The binder covered a largely hydrophobic surface formed by the strands and adjoining loops of its target, a Bacteroidota outer membrane protein with a beta-barrel domain. All structures and binding effects described here were predicted by computation, and none was measured in the laboratory.

Target sequence: MKKNLLYLLLIVPIMGLAQEHSNSITNHEEDLKKIKISLAFSQAYIPSHHLHEESETSQLIPTNGIDIQYNFNHKFFAKWTNELEFLTYNLKNDEGEERVRENAFLSTVTFGYEFYHKLAVIAGVGYEFEKSKDLRVCRLGLEYSFNIGGNWELAPELLYDIKEDSHTAITWGLAIGYRI

Starting binder sequence: REKELKELKKKLIKIKEEIVMLEMQIAILKIIIKILKKIIKKSDNNGNNKDDRLDIIVIKILIKLLKKMLKELEKMLKKLEKEEKKIEMKIKK

In silico complex, binder last:
């Protein structure tokens, strides 16, 4: 029986109802567009203590991704990110084992809260898929999002990823989004 | 050895793909920087909107960071182009 899935399905509507009740105080949120689709251009910095000694592989790993964001209201959103890391890099895990990573694919689901005008904190989890080993990921970050004309938005972001027993990454980048 | 040649050709294809992706990312980032510079110019012409002040500060910082990102991407592109040439020479032997 799928009781755990059923409870999750019930929790999501309750959270949406609570947020809708808060928003109804203003009567209309005419500027709120529910969905934003973004292209992301980022660099992931891997601290040197995670890298293989004398690694000439870059400590900066360029990434590109597609983000789908759902805005519950003006302050809360969820974001599904799908990012491809370019280039090969060599790691040394906490136990000294070598690991080569090539073109890792990272998929996360994060929750965001705008705690100050245009500025949000995000947190969530995901997986990084790579042919030698898949890693669970915990993501924390900051995002500043602003309109650049029409339905287009820019969102610089600063992210901190903790990748299961392997390494951490500090990612900075820019997302270009279109609100639907 | 035929097996070695096959592995070199696989590496070459992968490196060519990475080069194209870096070139696209570099081109797009250059366009983004141009757009950001235009946004700053329009803000100067439209006067001082309080709501836009923070956006302008962020944009100025972002332009600096994007230029650093471009420099790093161009370094990576040069490294890959050198590796591409090395592999091409090994294949032609």
């Amino acid at each position: 029986m799928k009781k755990n899935l059923l409870y999750l399905l019930l929790i999501v509507p309750i959270m949406g109802l609570a947020q809708e009740h808060s928003n109804s105080i203003t009567n209309h949120e005419e500027d709120l567009k529910k969905i934003k689709i973004s292209l992301a251009f980022s660099q992931a910095y891997i601290p040197s203590h995670h890298l293989h000694e004398e690694s000439e592989t870059s400590q900066l790993i360029p990434t590109n991704g597609i983000d789908i964001q759902y805005n519950f209201n003006h302050k809360f959103f969820a974001k599904w990110t799908n990012e491809l890391e370019f280039l090969t890099y060599n790691l040394k895990n906490d136990e000294g084992e070598e690991r080569v990573r090539e073109n890792a694919f990272l998929s996360t689901v994060t929750f965001g809260y705008e705690f100050y005008h245009k500025l949000a904190v995000i947190a969530g989890v995901g997986y990084e898929f790579e042919k030698s080993k898949d890693l669970r990921v915990c993501r924390l970050g900051l995002e500043y999002s602003f309109n650049i004309g029409g339905n287009w938005e820019l969102a610089p972001e600063l992210l901190y990823d903790i990748k299961e027993d392997s390494h951490t990454a500090i990612t900075w980048g820019l997302a270009i989004g279109y609100r639907i | 050895r035929e097996k070695e040649l096959k592995e070199l050709k696989k590496k070459l294809i992968k490196i060519k793909e990475e080069i194209v992706m870096l070139e696209m990312q570099i081109a797009i980032l250059k366009i983004i920087i141009k757009i950001l510079k235009k946004i700053i110019k329009k803000s100067d012409n439209n006067g001082n909107n309080k709501d836009d002040r923070l956006d302008i500060i962020v944009i100025k910082i972002l332009i600096k960071l994007l230029k650093k990102m471009l420099k790093e991407l161009e370094k990576m592109l040069k490294k890959l182009e050198k590796e591409e040439k090395k592999i091409e020479m090994k294949i032609k032997k």

The 93-residue minibinder met the target with two helices. On the first, Met21, Ile28 and Ile32 lay against target Phe86, Phe41 and Leu174, respectively. The second ran from target Tyr144 and Phe146 past Trp172 to Leu60 and Pro62. Each variant was made from the best design so far, called the parent sequence.

K14R, in the first helix, was predicted to leave binding about the same. Binder Lys14 had formed a salt bridge with target Glu102 and a hydrogen bond to target Asn103. Arginine preserved the positive charge and the salt bridge but not the hydrogen bond, suggesting that the latter mattered little. Lysine was retained.

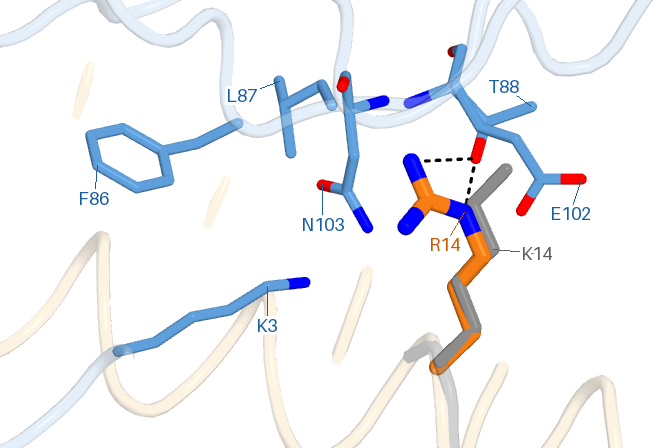
K14R near target Glu102 and Asn103, with the old binder laid onto the new pose, the old side chain gray, the new one orange and target residues blue. Throughout, dashed lines are the polar contacts of just the one model drawn; some don't hold up in repeat predictions, and the text doesn't count them.

D55F and L80F, near opposite ends of the second helix, were together predicted to weaken binding greatly. Binder Asp55 had rested against target Phe146, paired its charge with target Lys118 and hydrogen-bonded to target Tyr144, whereas binder Leu80 only grazed target Leu87. The variant could not be placed reliably on the target and was discarded. Phenylalanine's inability to make either polar interaction offered a plausible cause, although the changes were not tested separately.

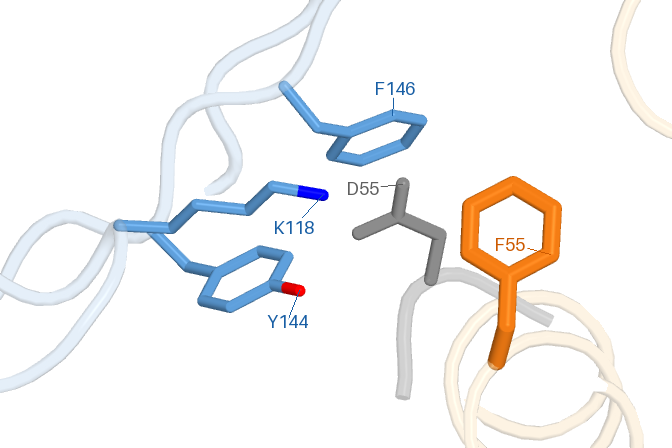
D55F near target Lys118, Tyr144 and Phe146, with the variant laid onto the earlier design's pose.

Combining E72Q and L80E in the second helix made little difference to predicted binding. Binder Gln72 leaned on target Leu60 as glutamate had, so this contact apparently needed no charge. Binder Glu80 gave up a marginal contact with target Leu87, while binder Gln25 gained a hydrogen bond to target Asn64. Neither change was kept.

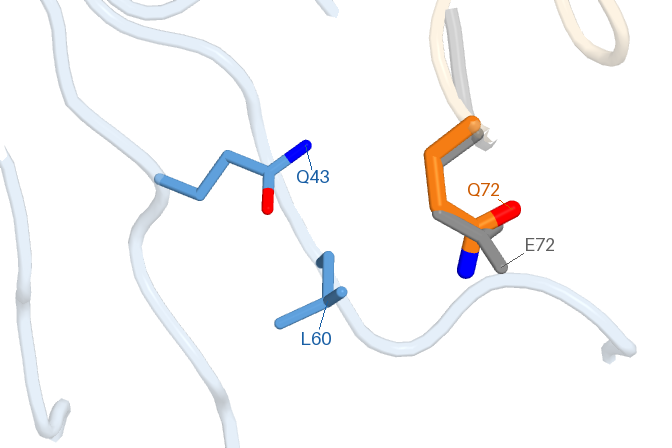
E72Q near target Gln43 and Leu60, with the old binder laid onto the new pose.

The first-helix changes E17F and I28V were predicted to strengthen binding, and both entered the parent sequence. Binder Glu17 had made no lasting contact, but phenylalanine reached target Phe86, a suitable partner for a nonpolar ring. The smaller binder Val28 still met target Phe41. The pose also shifted, bringing binder Leu36 against target Phe146 and adding hydrogen bonds from binder Lys14 to target Thr88 and from the backbone of binder Asp55 to target Tyr144. The gain could not be assigned to either change alone.

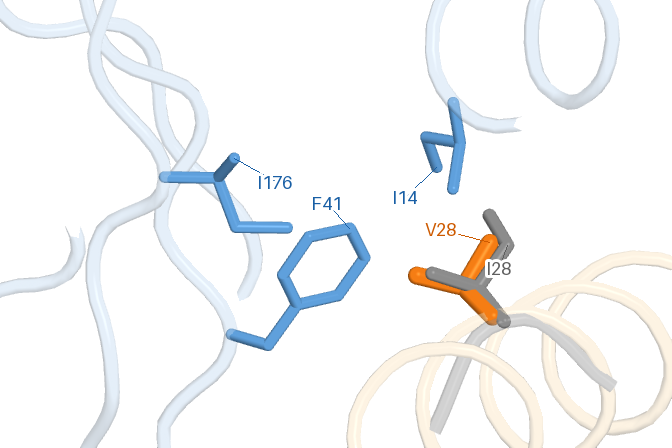
I28V near target Ile14, Phe41 and Ile176, with the old binder laid onto the new pose.

With F17M and L22I, also in the first helix, predicted binding was essentially unchanged. Methionine lost the contact with target Phe86, while isoleucine met target Pro62 as leucine had. Elsewhere, binder Gln25 hydrogen-bonded to the backbone of target Thr63, and binder Met69 gained contacts with target Gln43 and Gly173. These may have offset the loss, or the ring may have contributed little. The parent sequence stood.

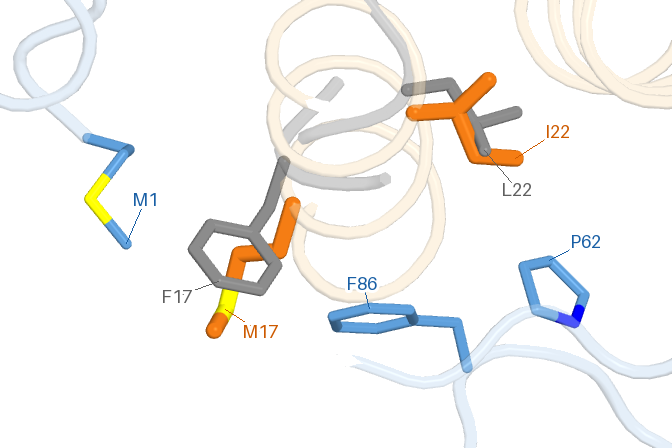
L22I and F17M with target Pro62 and Phe86.

Q25H, a single change in the middle of the first helix, was predicted to strengthen binding and was carried forward. Like glutamine, histidine lay against target Phe41 and hydrogen-bonded to target Asn64, but it also touched target Ser42. In addition, binder Phe17 reached target Leu84 and binder Leu80 settled against target Leu87. A compact ring with polar nitrogens probably suited this site, where aromatic and hydrogen-bonding groups sat side by side.

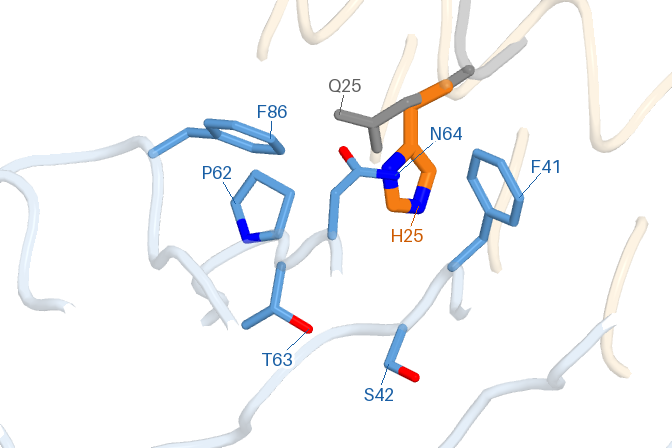
Q25H with target Phe41, Ser42 and Asn64.

A variant carrying H25A and L80R, one change in each helix, was predicted to weaken binding sharply and was not kept. Alanine, short and unable to form side-chain hydrogen bonds, lost the contacts with target Phe41, Ser42 and Asn64. Arginine only brushed target Leu87, where leucine had packed. Binder Glu18, Leu22 and Asp52 also lost contacts with target Phe86, Pro62 and His117, respectively. Emptying the histidine site was a likely cause, though the new charge may have contributed.

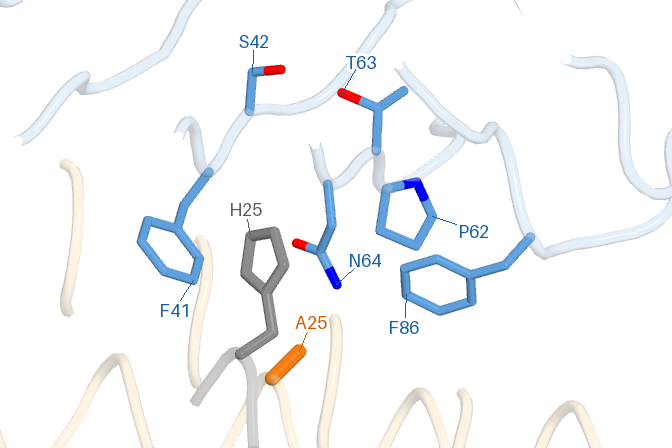
H25A with target Phe41, Ser42 and Asn64.

Introducing L54Y and V58R at the start of the second helix was predicted to weaken binding severely. Both original aliphatic side chains had rested on target Tyr144. No dependable pose emerged, so the new contacts were unknown, but a bulkier ring and a long, charged side chain may have been hard to fit against that aromatic surface. Both changes were dropped.

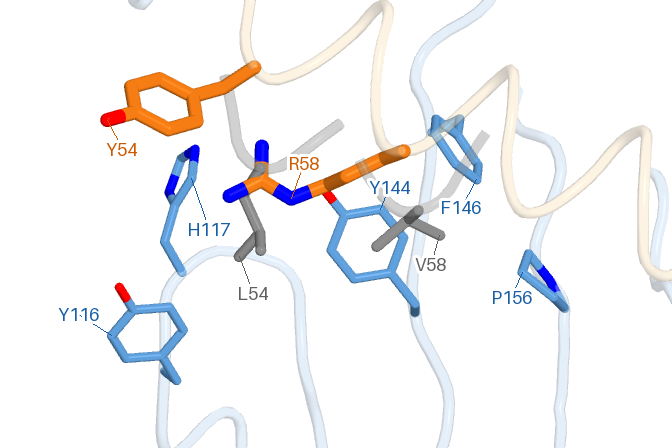
V58R and L54Y with target Tyr116, Tyr144 and Phe146.

L29Y in the first helix and M76L in the second were predicted to strengthen binding, and this variant became the parent sequence. Binder Leu29 had scarcely reached target Phe41. Tyrosine fitted against target Phe41, Gln43 and Leu174 and hydrogen-bonded to both Gln43 and the Phe41 backbone. Binder residue 76 kept target Pro62 while exchanging Leu60 for Leu87, and binder Glu72 also left target Leu60. Tyrosine's combination of a broad ring and a polar tip seemed the likelier source of the gain, but no variant isolated it.

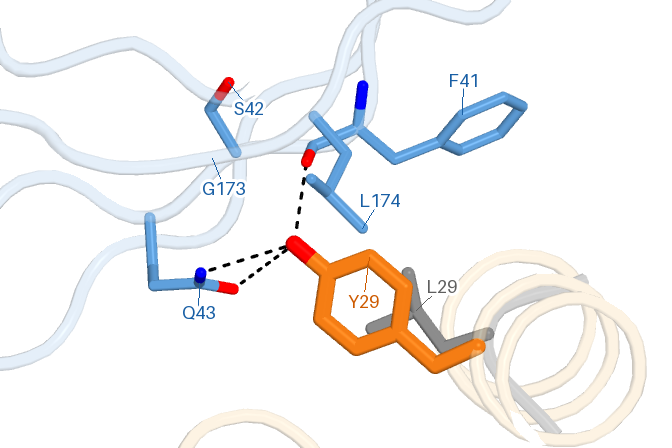
L29Y with target Phe41, Gln43 and Leu174.

The reversion H25Q, paired with I59L in the second helix, was predicted to weaken binding and was set aside. Glutamine kept histidine's hydrogen bonds to target Gln43 and Asn64 and added others to the backbone of target Ser42 and Thr63. Binder residue 59 stayed on target Phe146. Although some packing was gained elsewhere, the binder's loop residue Asp52 lost target His117 and Lys118, and binder Leu54 lost target Tyr144. Extra hydrogen bonds at one site thus did not ensure a better interface overall.

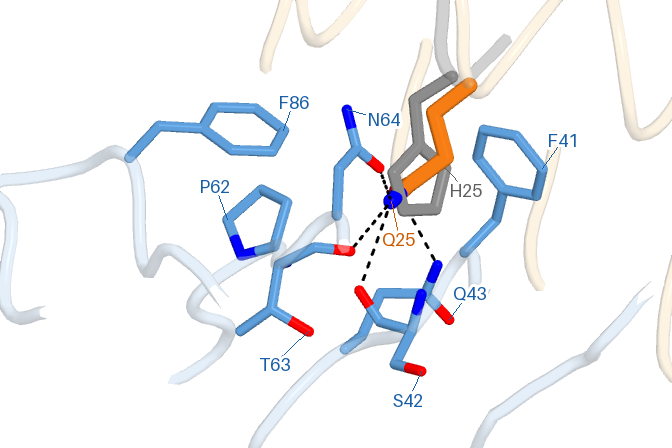
H25Q with target Ser42, Gln43, Thr63 and Asn64.

Together, F17V and H25W in the first helix were predicted to weaken binding substantially. Valine no longer reached target Leu84. Tryptophan spread across target Phe41, Ser42, Pro62 and Thr63 but lacked the hydrogen bonds to Gln43 and Asn64, and binder Tyr29 lost its packing against target Gln43. The larger ring may have disturbed this polar cluster, though its effect was not separated from that of valine. The parent sequence was retained.

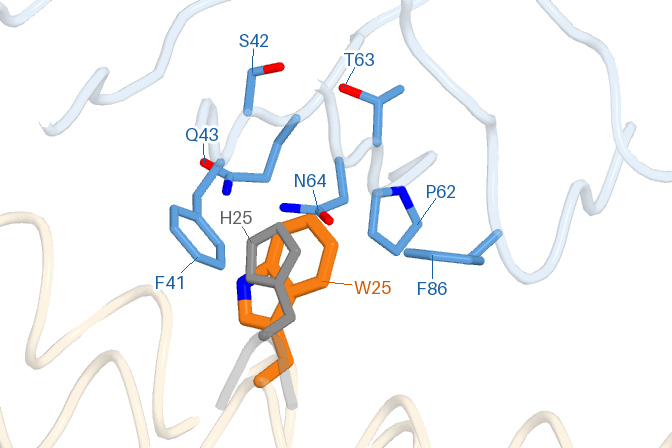
H25W with target Phe41, Gln43, Pro62 and Asn64.

K86R, near the end of the second helix, had no appreciable effect on predicted binding and was not adopted. Neither side chain made a persistent contact with the target, and the positive charge was conserved.

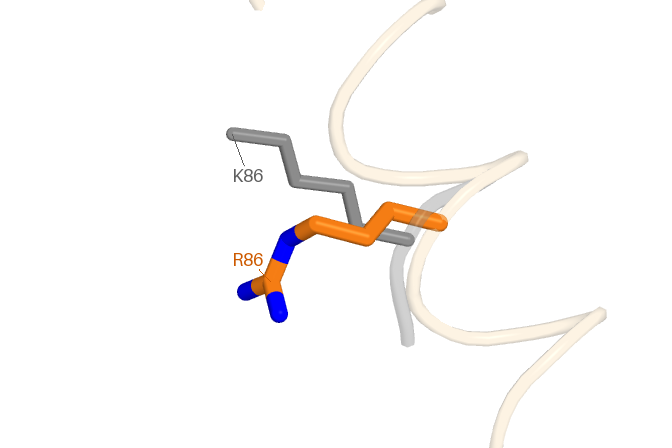
K86R, with no target residue close enough to be drawn.

The first-helix pair H25Y and I32V was predicted to weaken binding. Tyrosine made broader contacts, reaching target Pro62 and Phe86, and hydrogen-bonded to target Gln43 and the Ser42 backbone, but it lost the bond to target Asn64. Binder Ile32 had touched target Leu154, Leu174 and Ile176, whereas the shorter valine kept only Leu154. Either loss could have accounted for the result, and neither change was carried forward.

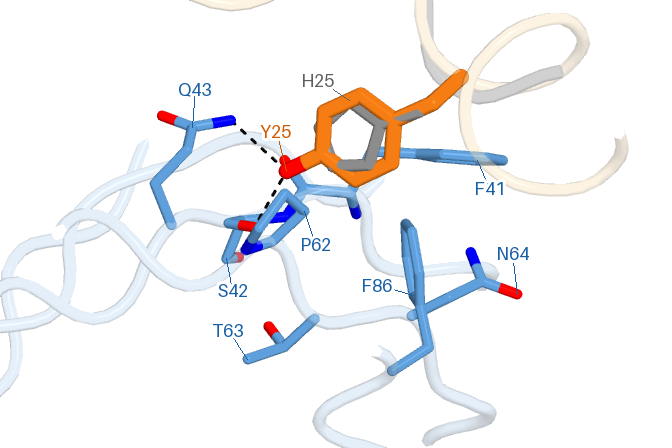
H25Y with target Ser42, Gln43, Asn64 and Phe86.

After L65M in the second helix, predicted binding remained much as before. Methionine lay against target Trp172 just as leucine had, suggesting that the indole accepted either nonpolar partner. Leucine stayed in the parent sequence.

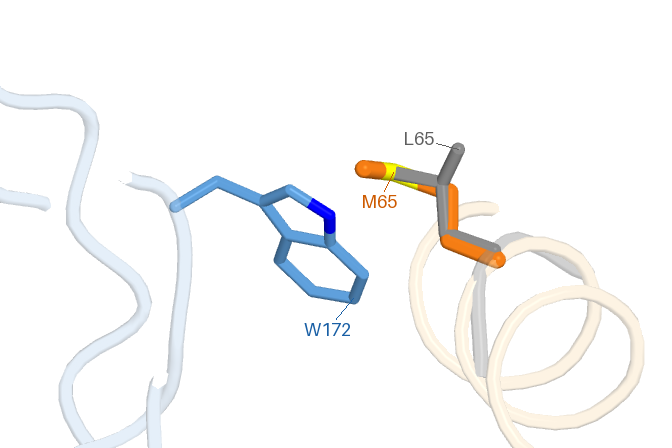
L65M with target Trp172.

L66I and K79R, both in the second helix, were predicted neither to strengthen nor to weaken binding noticeably. Isoleucine preserved the hydrophobic contact with target Leu174 despite its different branching, and arginine lost only lysine's glancing contact with target Thr57. The changes were not retained.

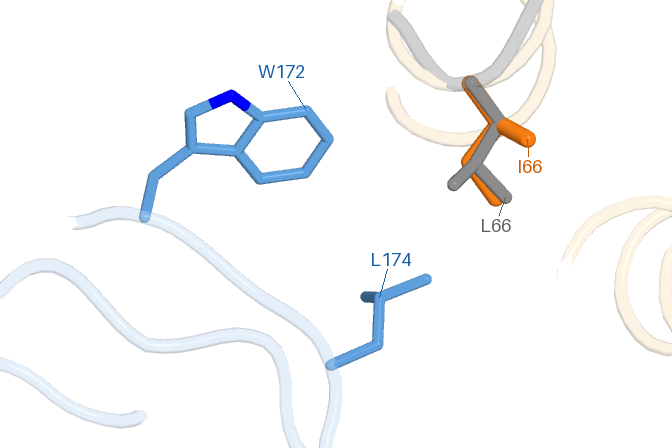
L66I with target Trp172 and Leu174.

The reversion V28I, made with K42S in the same helix, left predicted binding about level, and the parent sequence was kept. Isoleucine and valine both met target Ile14 and Phe41, while serine gave up only faint contacts with target His21 and Ser22. This suggested that the earlier shortening of binder residue 28 was not essential, at least in this background.

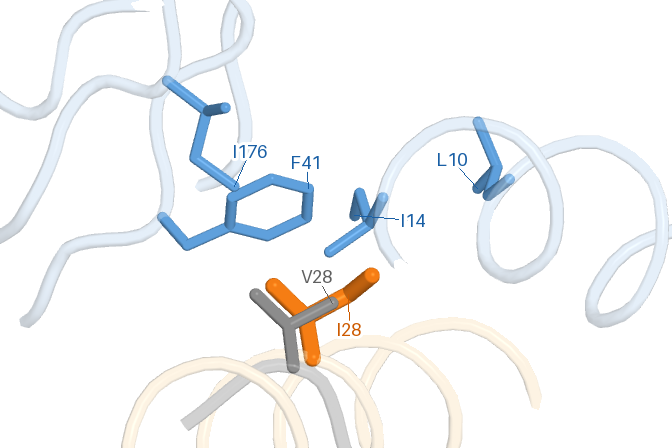
V28I with target Leu10, Ile14, Phe41 and Ile176.

Shortening two second-helix side chains through L65A and L76V was predicted to have little effect on binding. Alanine still touched target Trp172, and valine kept target Leu87 while losing Pro62. Neither position appeared to need the full bulk of leucine, but the variant was not adopted.

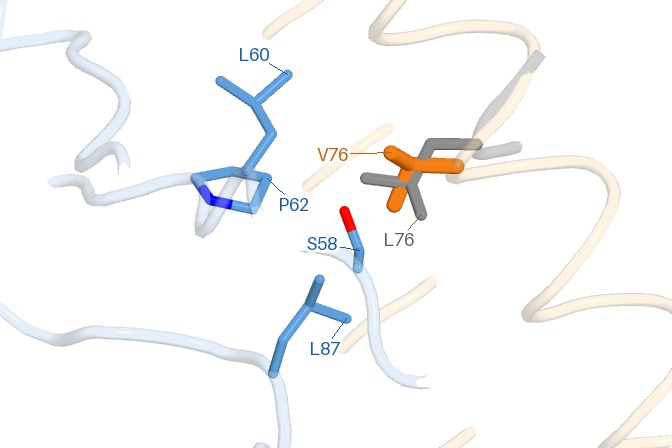
L76V with target Leu60, Pro62 and Leu87.

The best design overall carried E17F, Q25H, I28V, L29Y and M76L. Together these changes were predicted to strengthen binding greatly relative to the starting design, and the interface was modelled with confidence.

Final binder sequence: REKELKELKKKLIKIKFEIVMLEMHIAVYKIIIKILKKIIKKSDNNGNNKDDRLDIIVIKILIKLLKKMLKELEKLLKKLEKEEKKIEMKIKK

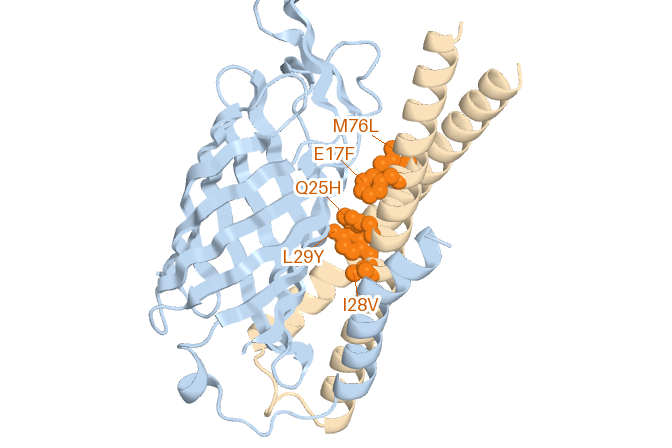
The whole final complex, with the target pale blue, the binder pale orange and the side chains that differ from the start as orange spheres.

The predictions favored a binder that set polar rings against target Phe41, Gln43 and Asn64 and surrounded them with nonpolar packing. Binder His25 had the clearest support, having improved on glutamine as a single change. Variants with alanine, tyrosine or tryptophan there lacked the bond to target Asn64 and fared worse, though each carried a second change. Binder Tyr29 supplied packing and hydrogen bonds beside the histidine. Around this center, binder Phe17 and Met21 covered target Leu84 and Phe86, while binder Ile32, Leu36, Ile59 and Leu62 covered the patch around target Phe146, Leu154 and Leu174.

Near the binder's loop, the favored arrangement kept acidic Asp52 and Asp55 beside target Lys118, and aliphatic Leu54 and Val58 against target Tyr144. Binder positions 28, 65, 66 and 76 tolerated other nonpolar side chains, and exchanging lysine for arginine at 14, 79 or 86 brought no evident benefit. Within the limits of paired changes, the predictions argued against replacing binder His25, shortening Ile32, substituting an aromatic ring for Asp55, or adding bulk and charge at positions 54 and 58.